# Fitting a minibinder to a Spo0E family protein

How do you cover a helical surface where aromatic rings and greasy side chains sit beside lysines and arginines? A binder has to bury the nonpolar groups while leaving the charges either paired or in water. That is the problem posed by this site on an aspartyl-phosphate phosphatase Spo0E family protein from Tissierella sp. P1.

Target sequence: MHKKHCIAHRSYYIINIINFIGGKEMKNRIDELREHLHQTMESKNYEKMLKVSQELDELIVQYFKEKKLHRKGQRLMSYINRYYIDFFKQNRYN

Starting minibinder, 87 residues: PVSEELIEAAKKIGKEIAKYLKEKGKSLALLLLMDEDGEFELWSLDENGNLKEIPLDEEPPFEAKNMVMFGIKLEDGKITIELFEPQ

Modelled complex:
């Protein structure tokens, strides 16, 4: 059950980062994904929640590919994921 | 590489971030600097205001419990700041 909260928590965290990275260029896509995440939270549809999480990760990768910054973007996402994982592990039972 | 305008903004904003770190008992801020064309750099800022670029080809030099992540972006000639804290 804690896994469902972790997925949603990470997804909102990633949405904030995508909104920052893409700004106006990705606004419509970000707004769409944010609404989908909200709906999956309300309906408790875990499968759709995972799909939204995957779409968020793919959006960042695709954004940097289009900017010709694919390798640099992959390294950034590795840092962001490492930070999130370490943060969650350290605060897991607080 | 990001513009000098963005780096200078990060230095000015960094003074306020360093105060925030001290208030929250954190030792490091991870700064994502994002320029208008999508170019970005990752920087660290300690509680004393020492700003240092983090090469993306190195292992992260931090422990998450003692740090926070900020974004600083130049867009449409404006600087925006966001705190990226997992809730």
């Amino acid at each position: 059950m804690h896994k469902k909260h972790c997925i949603a928590h990470r997804s909102y965290y990633i949405i904030n980062i995508i909104n920052f990275i893409g700004g106006k260029e990705m606004k419509n896509r970000i707004d769409e994904l944010r609404e989908h995440l909200h709906q999956t939270m309300e309906s408790k549809n875990y499968e759709k929640m995972l799909k939204v999480s995957q779409e968020l990760d793919e959006l960042i990768v695709q954004y940097f590919k289009e900017k010709k910054l694919h390798r640099k973007g992959q390294r950034l996402m590795s840092y962001i994921n490492r930070y999130y994982i370490d943060f969650f592990k350290q605060n897991r039972y607080n | 590489p990001v513009s000098e305008e963005l780096i200078e903004a990060a230095k000015k904003i960094g003074k306020e971030i360093a105060k925030y770190l001290k208030e929250k008992g954190k030792s490091l801020a991870l700064l994502l600097l994002m320029d208008e064309d999508g170019e970005f750099e990752l920087w660290s800022l300690d509680e004393n205001g020492n700003l240092k670029e983090i090469p993306l080809d190195e292992e992260p030099p931090f422990e998450a419990k003692n740090m926070v992540m900020f974004g600083i972006k130049l867009e449409d000639g404006k600087i925006t700041i966001e705190l990226f804290e997992p809730q």

All structures and outcomes here come from a structural model, so they are plausible predictions that no experiment has checked. Each step makes one mutation in the parent sequence, meaning the best binder so far.

## Step 1: E59P

The binder's E59 sits in a loop and only grazes the target's R82. E59P is predicted to strengthen binding, and it joins the parent sequence.

Proline makes only light contact with target R75 and Y79, while elsewhere binder M34 reaches target F64 and binder M67 gains a backbone hydrogen bond to target Y83. The benefit may come from how the loop settles without the glutamate.

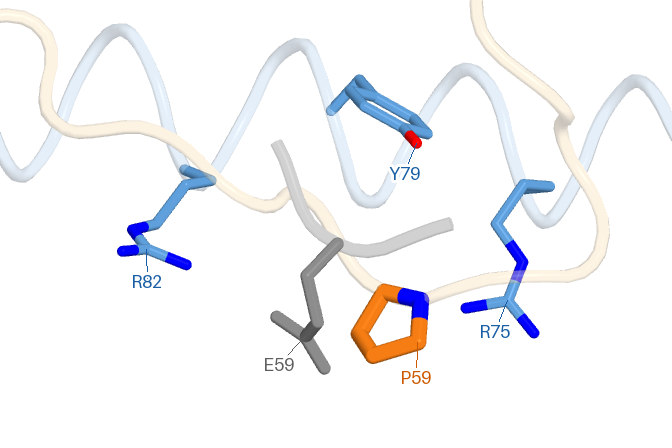
E59P, with the old side chain in gray, the new one in orange and target R75, Y79 and R82 in blue. Here and below, any dashes link polar atoms that lie close in one sampled model; the description keeps to bonds found in a majority of the models.

## Step 2: F40L

On the binder's second strand, F40 lies against target F64, K72 and L76, with a backbone hydrogen bond to K72. The predicted affinity of F40L comes out behind the parent sequence.

Leucine keeps F64 and K72 but loses L76 and the hydrogen bond. It is probably too small to fill the space the ring occupies.

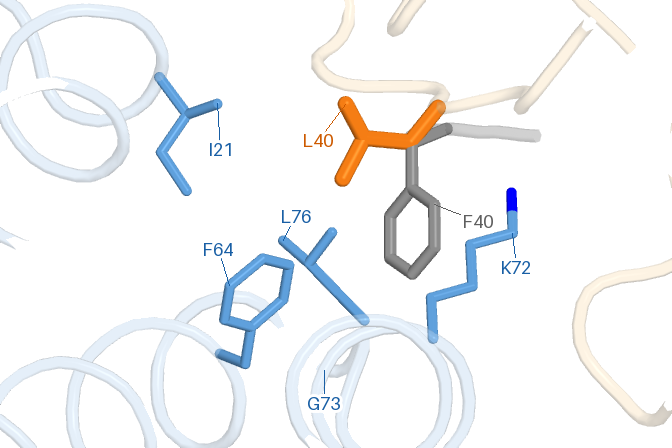
F40L among target F64, K72 and L76.

## Step 3: E75M

E75, on the binder's fourth strand, brushes the target's K24. For E75M, the computed result is a loss in binding.

Methionine finds no lasting partner, and binder M67 and M69 each lose an interaction with target Y83. The glutamate may offer a useful attraction to the lysine even without a close salt bridge.

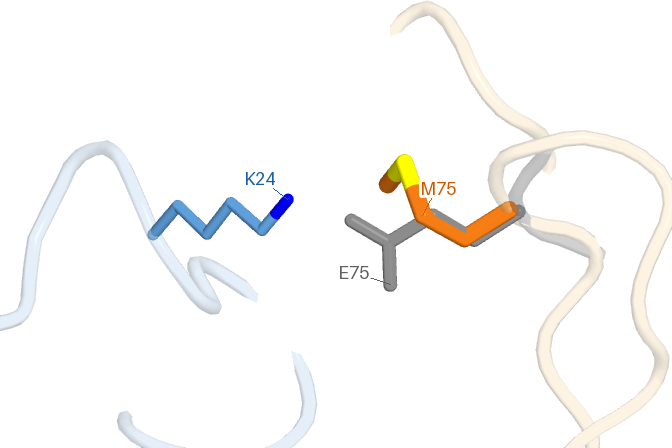
E75M with target K24.

## Step 4: F84Y

The binder's F84, on the fifth strand, rests on target I17 and F20. F84Y is predicted to weaken binding sharply.

Tyrosine keeps both partners and adds packing and a backbone hydrogen bond with target Y13. Elsewhere, hydrogen bonds to target I21 and Y83 disappear. A hydroxyl on a rigid ring may be hard to accommodate without shifting the binder.

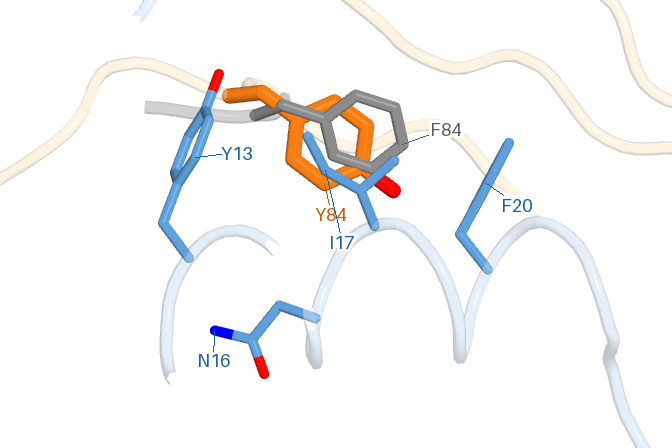
F84Y beside target Y13, I17 and F20.

## Step 5: M34V

M34, on the binder's first strand, touches target I21 and F64. In modelled affinity, M34V comes out ahead, and it is carried forward alongside E59P.

Valine sits against target F20 and I21, while binder F40 picks up target L69 and binder M69 picks up target I80. A short, branched side chain suits a strand and may let its neighbors fit more closely.

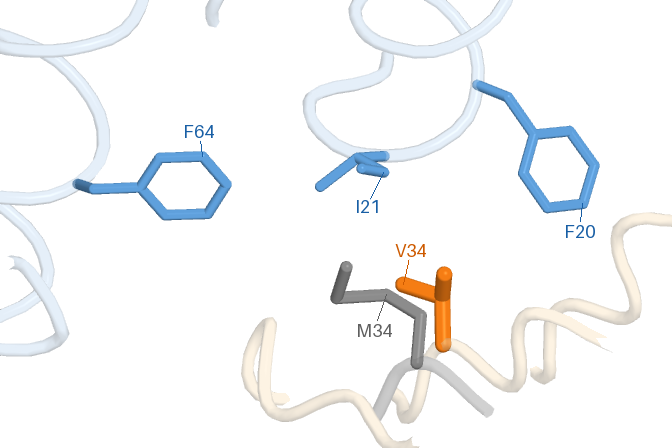
M34V with target F20, I21 and F64.

## Step 6: Q87P

The binder's C-terminal Q87 is in faint contact with target H9. Predicted binding for Q87P is at parity with the parent sequence, which stays as it is.

Proline presses against H9, but binder F84 loses a backbone hydrogen bond to target Y13. The gains and losses may cancel.

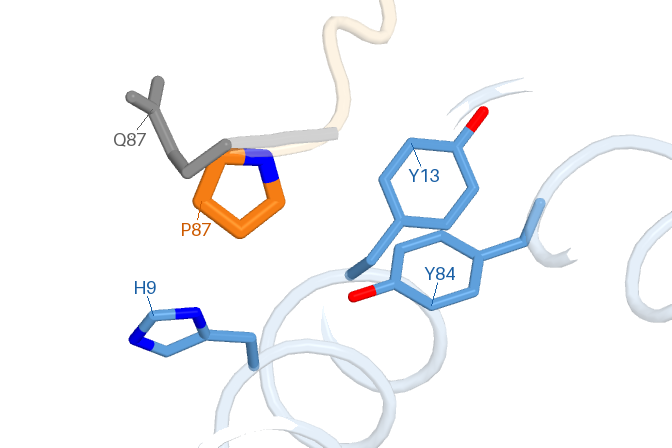
Q87P near target H9, Y13 and Y84.

## Step 7: E63H

E63, in a binder loop, just reaches target D86. E63H leaves predicted binding about unchanged and is not kept.

Histidine makes the same glancing contact. Removing a negative charge near an aspartate might seem helpful, but this position is probably too peripheral to matter much.

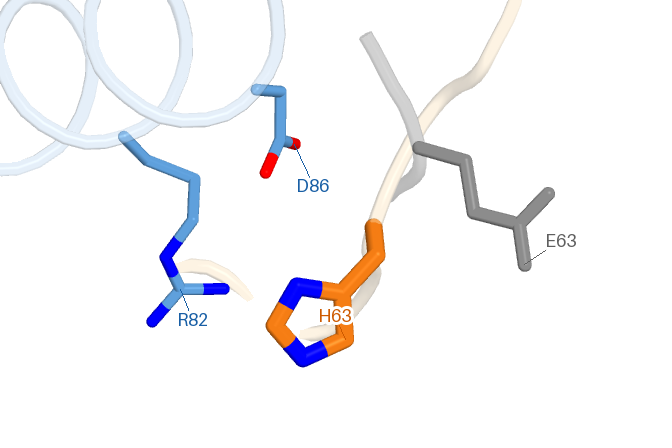
E63H near target R82 and D86, with the old binder laid onto the new pose.

## Step 8: P86F

In the binder's tail, P86 nestles among target Y13, Y83, Y84 and F87. The computed affinity of P86F comes out even with the parent sequence, so proline stays.

Phenylalanine keeps those partners and extends to target H9 and F88. The contacts do not explain why this wider reach brings no gain.

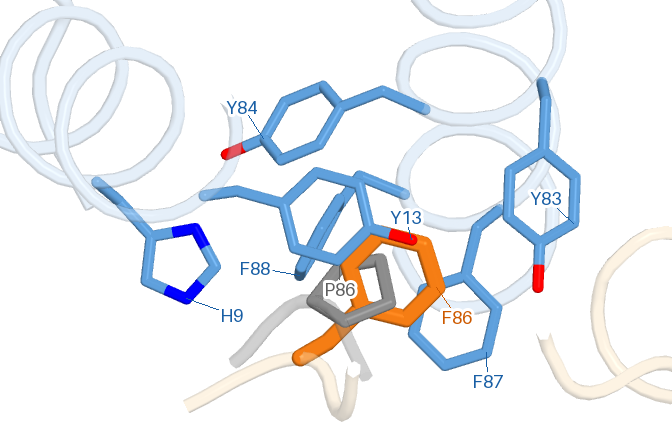
P86F among target H9, Y13, Y83, Y84, F87 and F88.

## Step 9: L32T

L32, on the binder's first strand, bridges target I21 and L76. The modelled result for L32T is a loss in binding relative to the parent sequence.

Threonine touches I21 alone. It is likely too short to span the gap and too polar for these greasy neighbors.

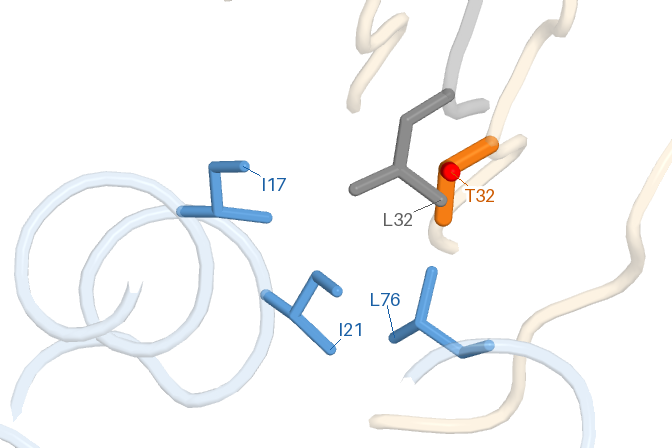
L32T with target I17, I21 and L76.

## Step 10: F40M

Binder F40 now contacts target F64, L69, K72 and L76. F40M is expected to weaken binding.

Methionine retains the backbone hydrogen bond to K72 and most of the packing, trading target L69 for I21. Since leucine also falls short, the patch seems to prefer a broad, rigid ring to hydrophobicity alone.

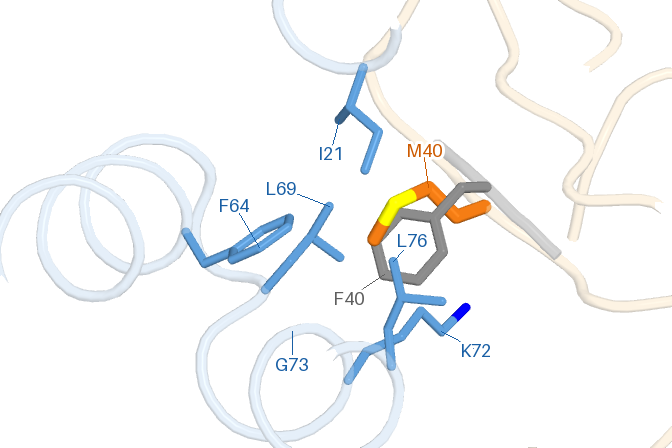
F40M among target I21, F64, L69, K72 and L76.

## Step 11: E39D

E39, on the binder's second strand, forms a salt bridge with target K72. The predicted affinity of E39D comes out ahead, making the parent sequence M34V/E39D/E59P.

Aspartate preserves the bridge, and binder L56 gains contact with target L76. The shorter acid may give up less freedom of movement when it pairs with the lysine.

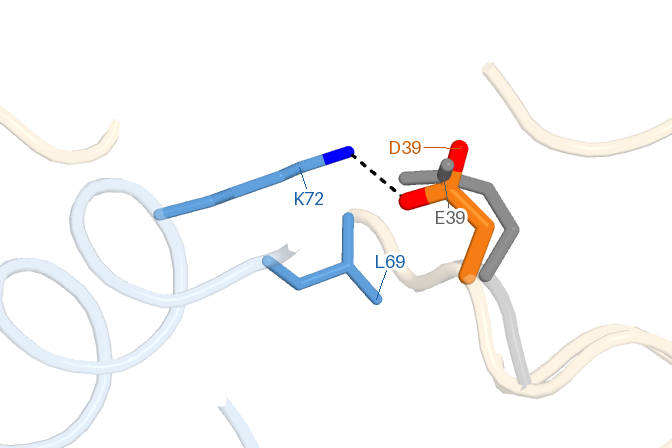
E39D beside target L69 and K72.

## Step 12: I72V

The binder's I72, on the fourth strand, skims target F20. For I72V, computed binding is on a par with the parent sequence, and isoleucine remains.

Valine touches F20 just as lightly, suggesting that the missing carbon contributes little to the interface.

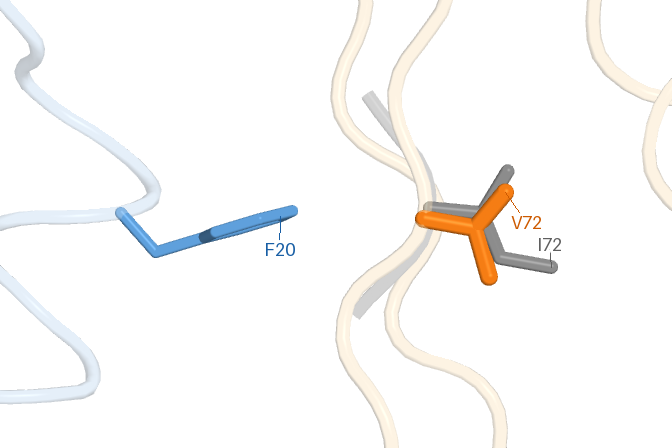
I72V with target F20.

## Step 13: M67W

M67, also on the binder's fourth strand, leans on target Y83. M67W weakens binding in the model.

Tryptophan contacts target R82 and Y83 and makes a backbone hydrogen bond to Y83, but binder L30 and A64 lose their hold on that tyrosine. The bulky ring may win its contacts by displacing its neighbors.

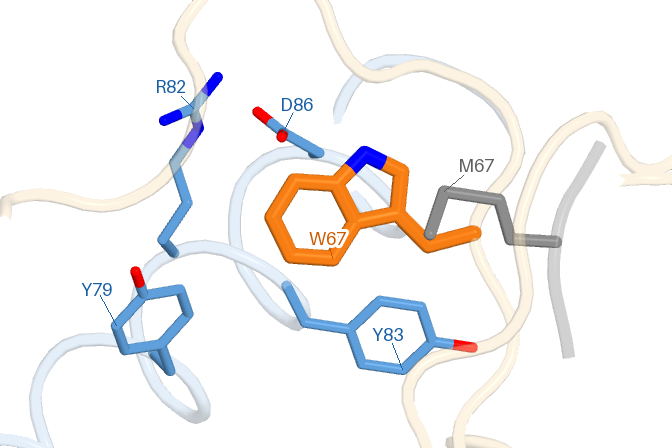
M67W near target Y79, R82, Y83 and D86.

## Step 14: P61L

The binder's loop residue P61 has only marginal contact with target Y79. In predicted affinity, P61L falls behind the parent sequence.

Leucine merely grazes target R82, while binder L30, L32 and L42 lose packing against target Y83, L76 and Y79, respectively. Proline may hold the loop in a shape that supports those contacts.

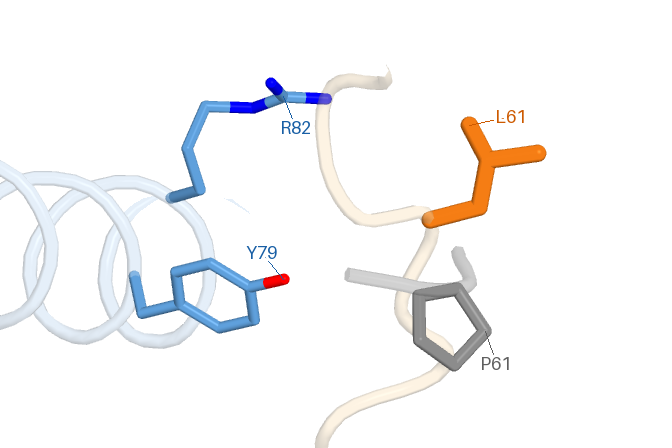
P61L with target Y79 and R82.

## Step 15: V34T

Binder V34 lies against target F20 and I21. The computed result for V34T is a loss in binding.

Threonine has nearly the same shape and touches the same residues, but swaps a methyl for a hydroxyl. The likely cost is pulling that polar group out of water onto a nonpolar surface. Binder K73 also loses its hydrogen bond to the backbone of target I21.

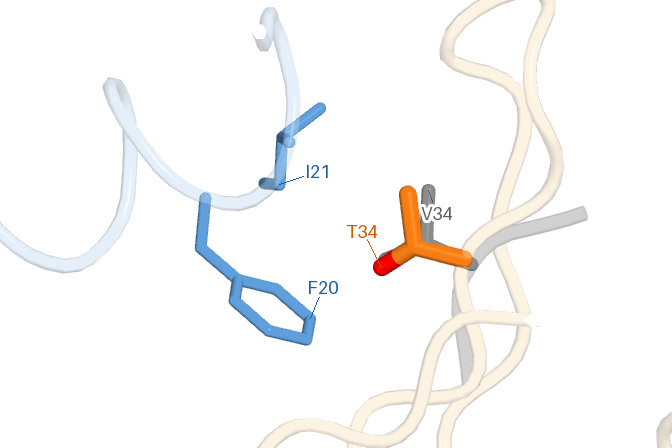
V34T beside target F20 and I21.

## Step 16: F84K

Binder F84 now touches target Y13, I17 and F20. F84K leaves modelled binding essentially unchanged and is not adopted.

Lysine lies along target N16, I17 and F20, with a hydrogen bond to N16 and a backbone one to Y13. Its carbon chain may stand in for the ring, and its flexibility may let it place a polar tip more easily than tyrosine can.

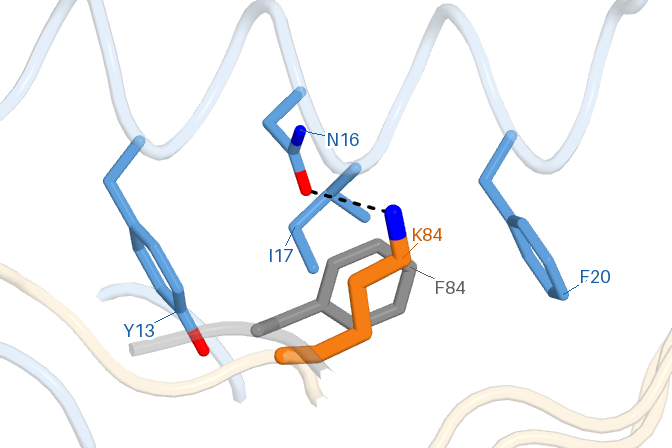
F84K among target Y13, N16, I17 and F20.

## Step 17: P59Y

The binder's loop residue P59 lightly touches target Y79 and R82. The predicted affinity of P59Y comes out even, so the parent sequence keeps proline.

Tyrosine packs against both residues without a net benefit. With two such different side chains performing alike, the gain in step 1 may owe more to removing glutamate than to adding proline.

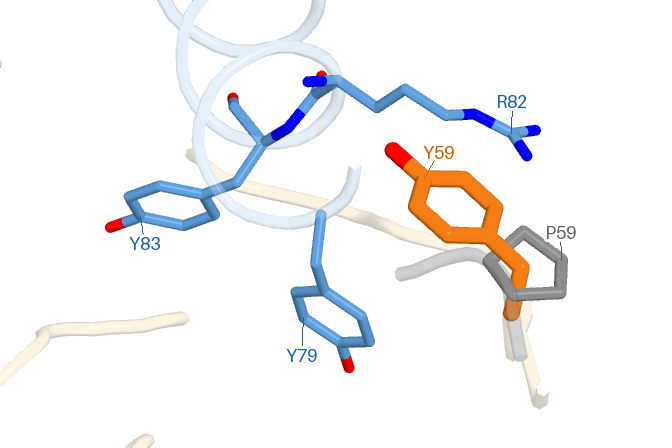
P59Y near target Y79, R82 and Y83.

## Step 18: L32T

Binder L32 still spans target I21 and L76, now in a parent sequence that includes E39D. Here the predicted result for L32T is again a loss in binding.

This time threonine keeps L76 and lets go of I21, which supports the idea that it cannot reach both.

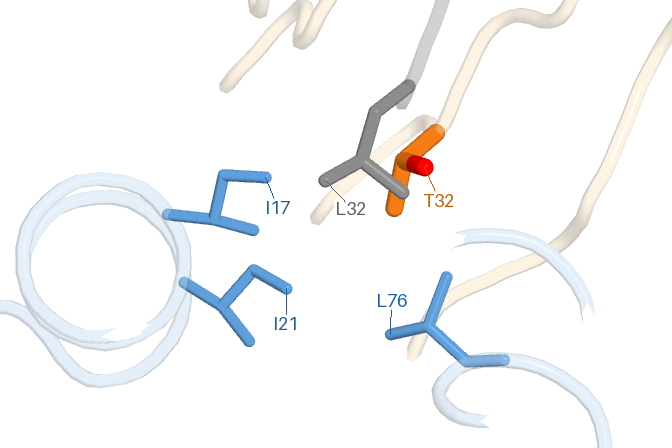
L32T shown with target I17, I21 and L76.

## What this target wants from a binder

The best design is M34V/E39D/E59P. It is predicted to bind far better than the starting minibinder, and its interface is modelled with confidence.

Final sequence: PVSEELIEAAKKIGKEIAKYLKEKGKSLALLLLVDEDGDFELWSLDENGNLKEIPLDEPPPFEAKNMVMFGIKLEDGKITIELFEPQ

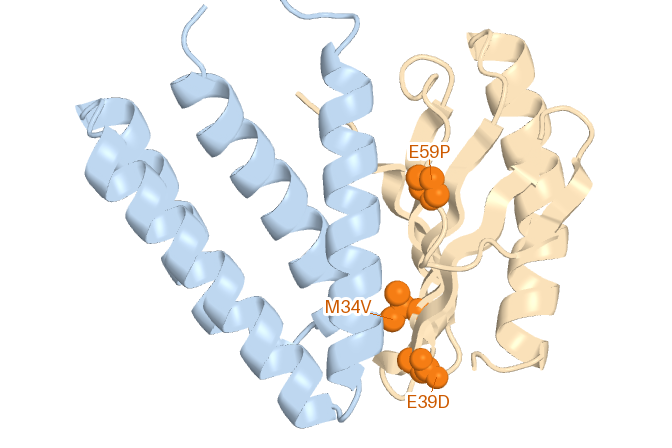
The final complex, with the target in pale blue, the binder in pale orange and the M34V/E39D/E59P side chains as orange spheres.

The predictions favor a well-fitted nonpolar center on the binder's strands. That means phenylalanine at 40 against target F64, K72 and L76, leucine at 32 spanning target I21 and L76, and a compact valine at 34 on target F20 and I21. Near the target's lysines they favor acids: aspartate at binder position 39 for K72, and glutamate at 75 near K24.

Around target Y79 and Y83, the model prefers methionine to tryptophan at binder position 67 and proline to leucine at 61, while 59 takes proline or tyrosine about equally. Binder position 84 accepts phenylalanine or lysine, and 63, 72, 86 and 87 each tolerate the one alternative tried.

The predictions argue against threonine at binder positions 32 and 34, against giving up the ring at 40, and most strongly against tyrosine at 84. Extra contacts from one side chain are a poor guide here, so judge each mutation by what happens across the whole interface.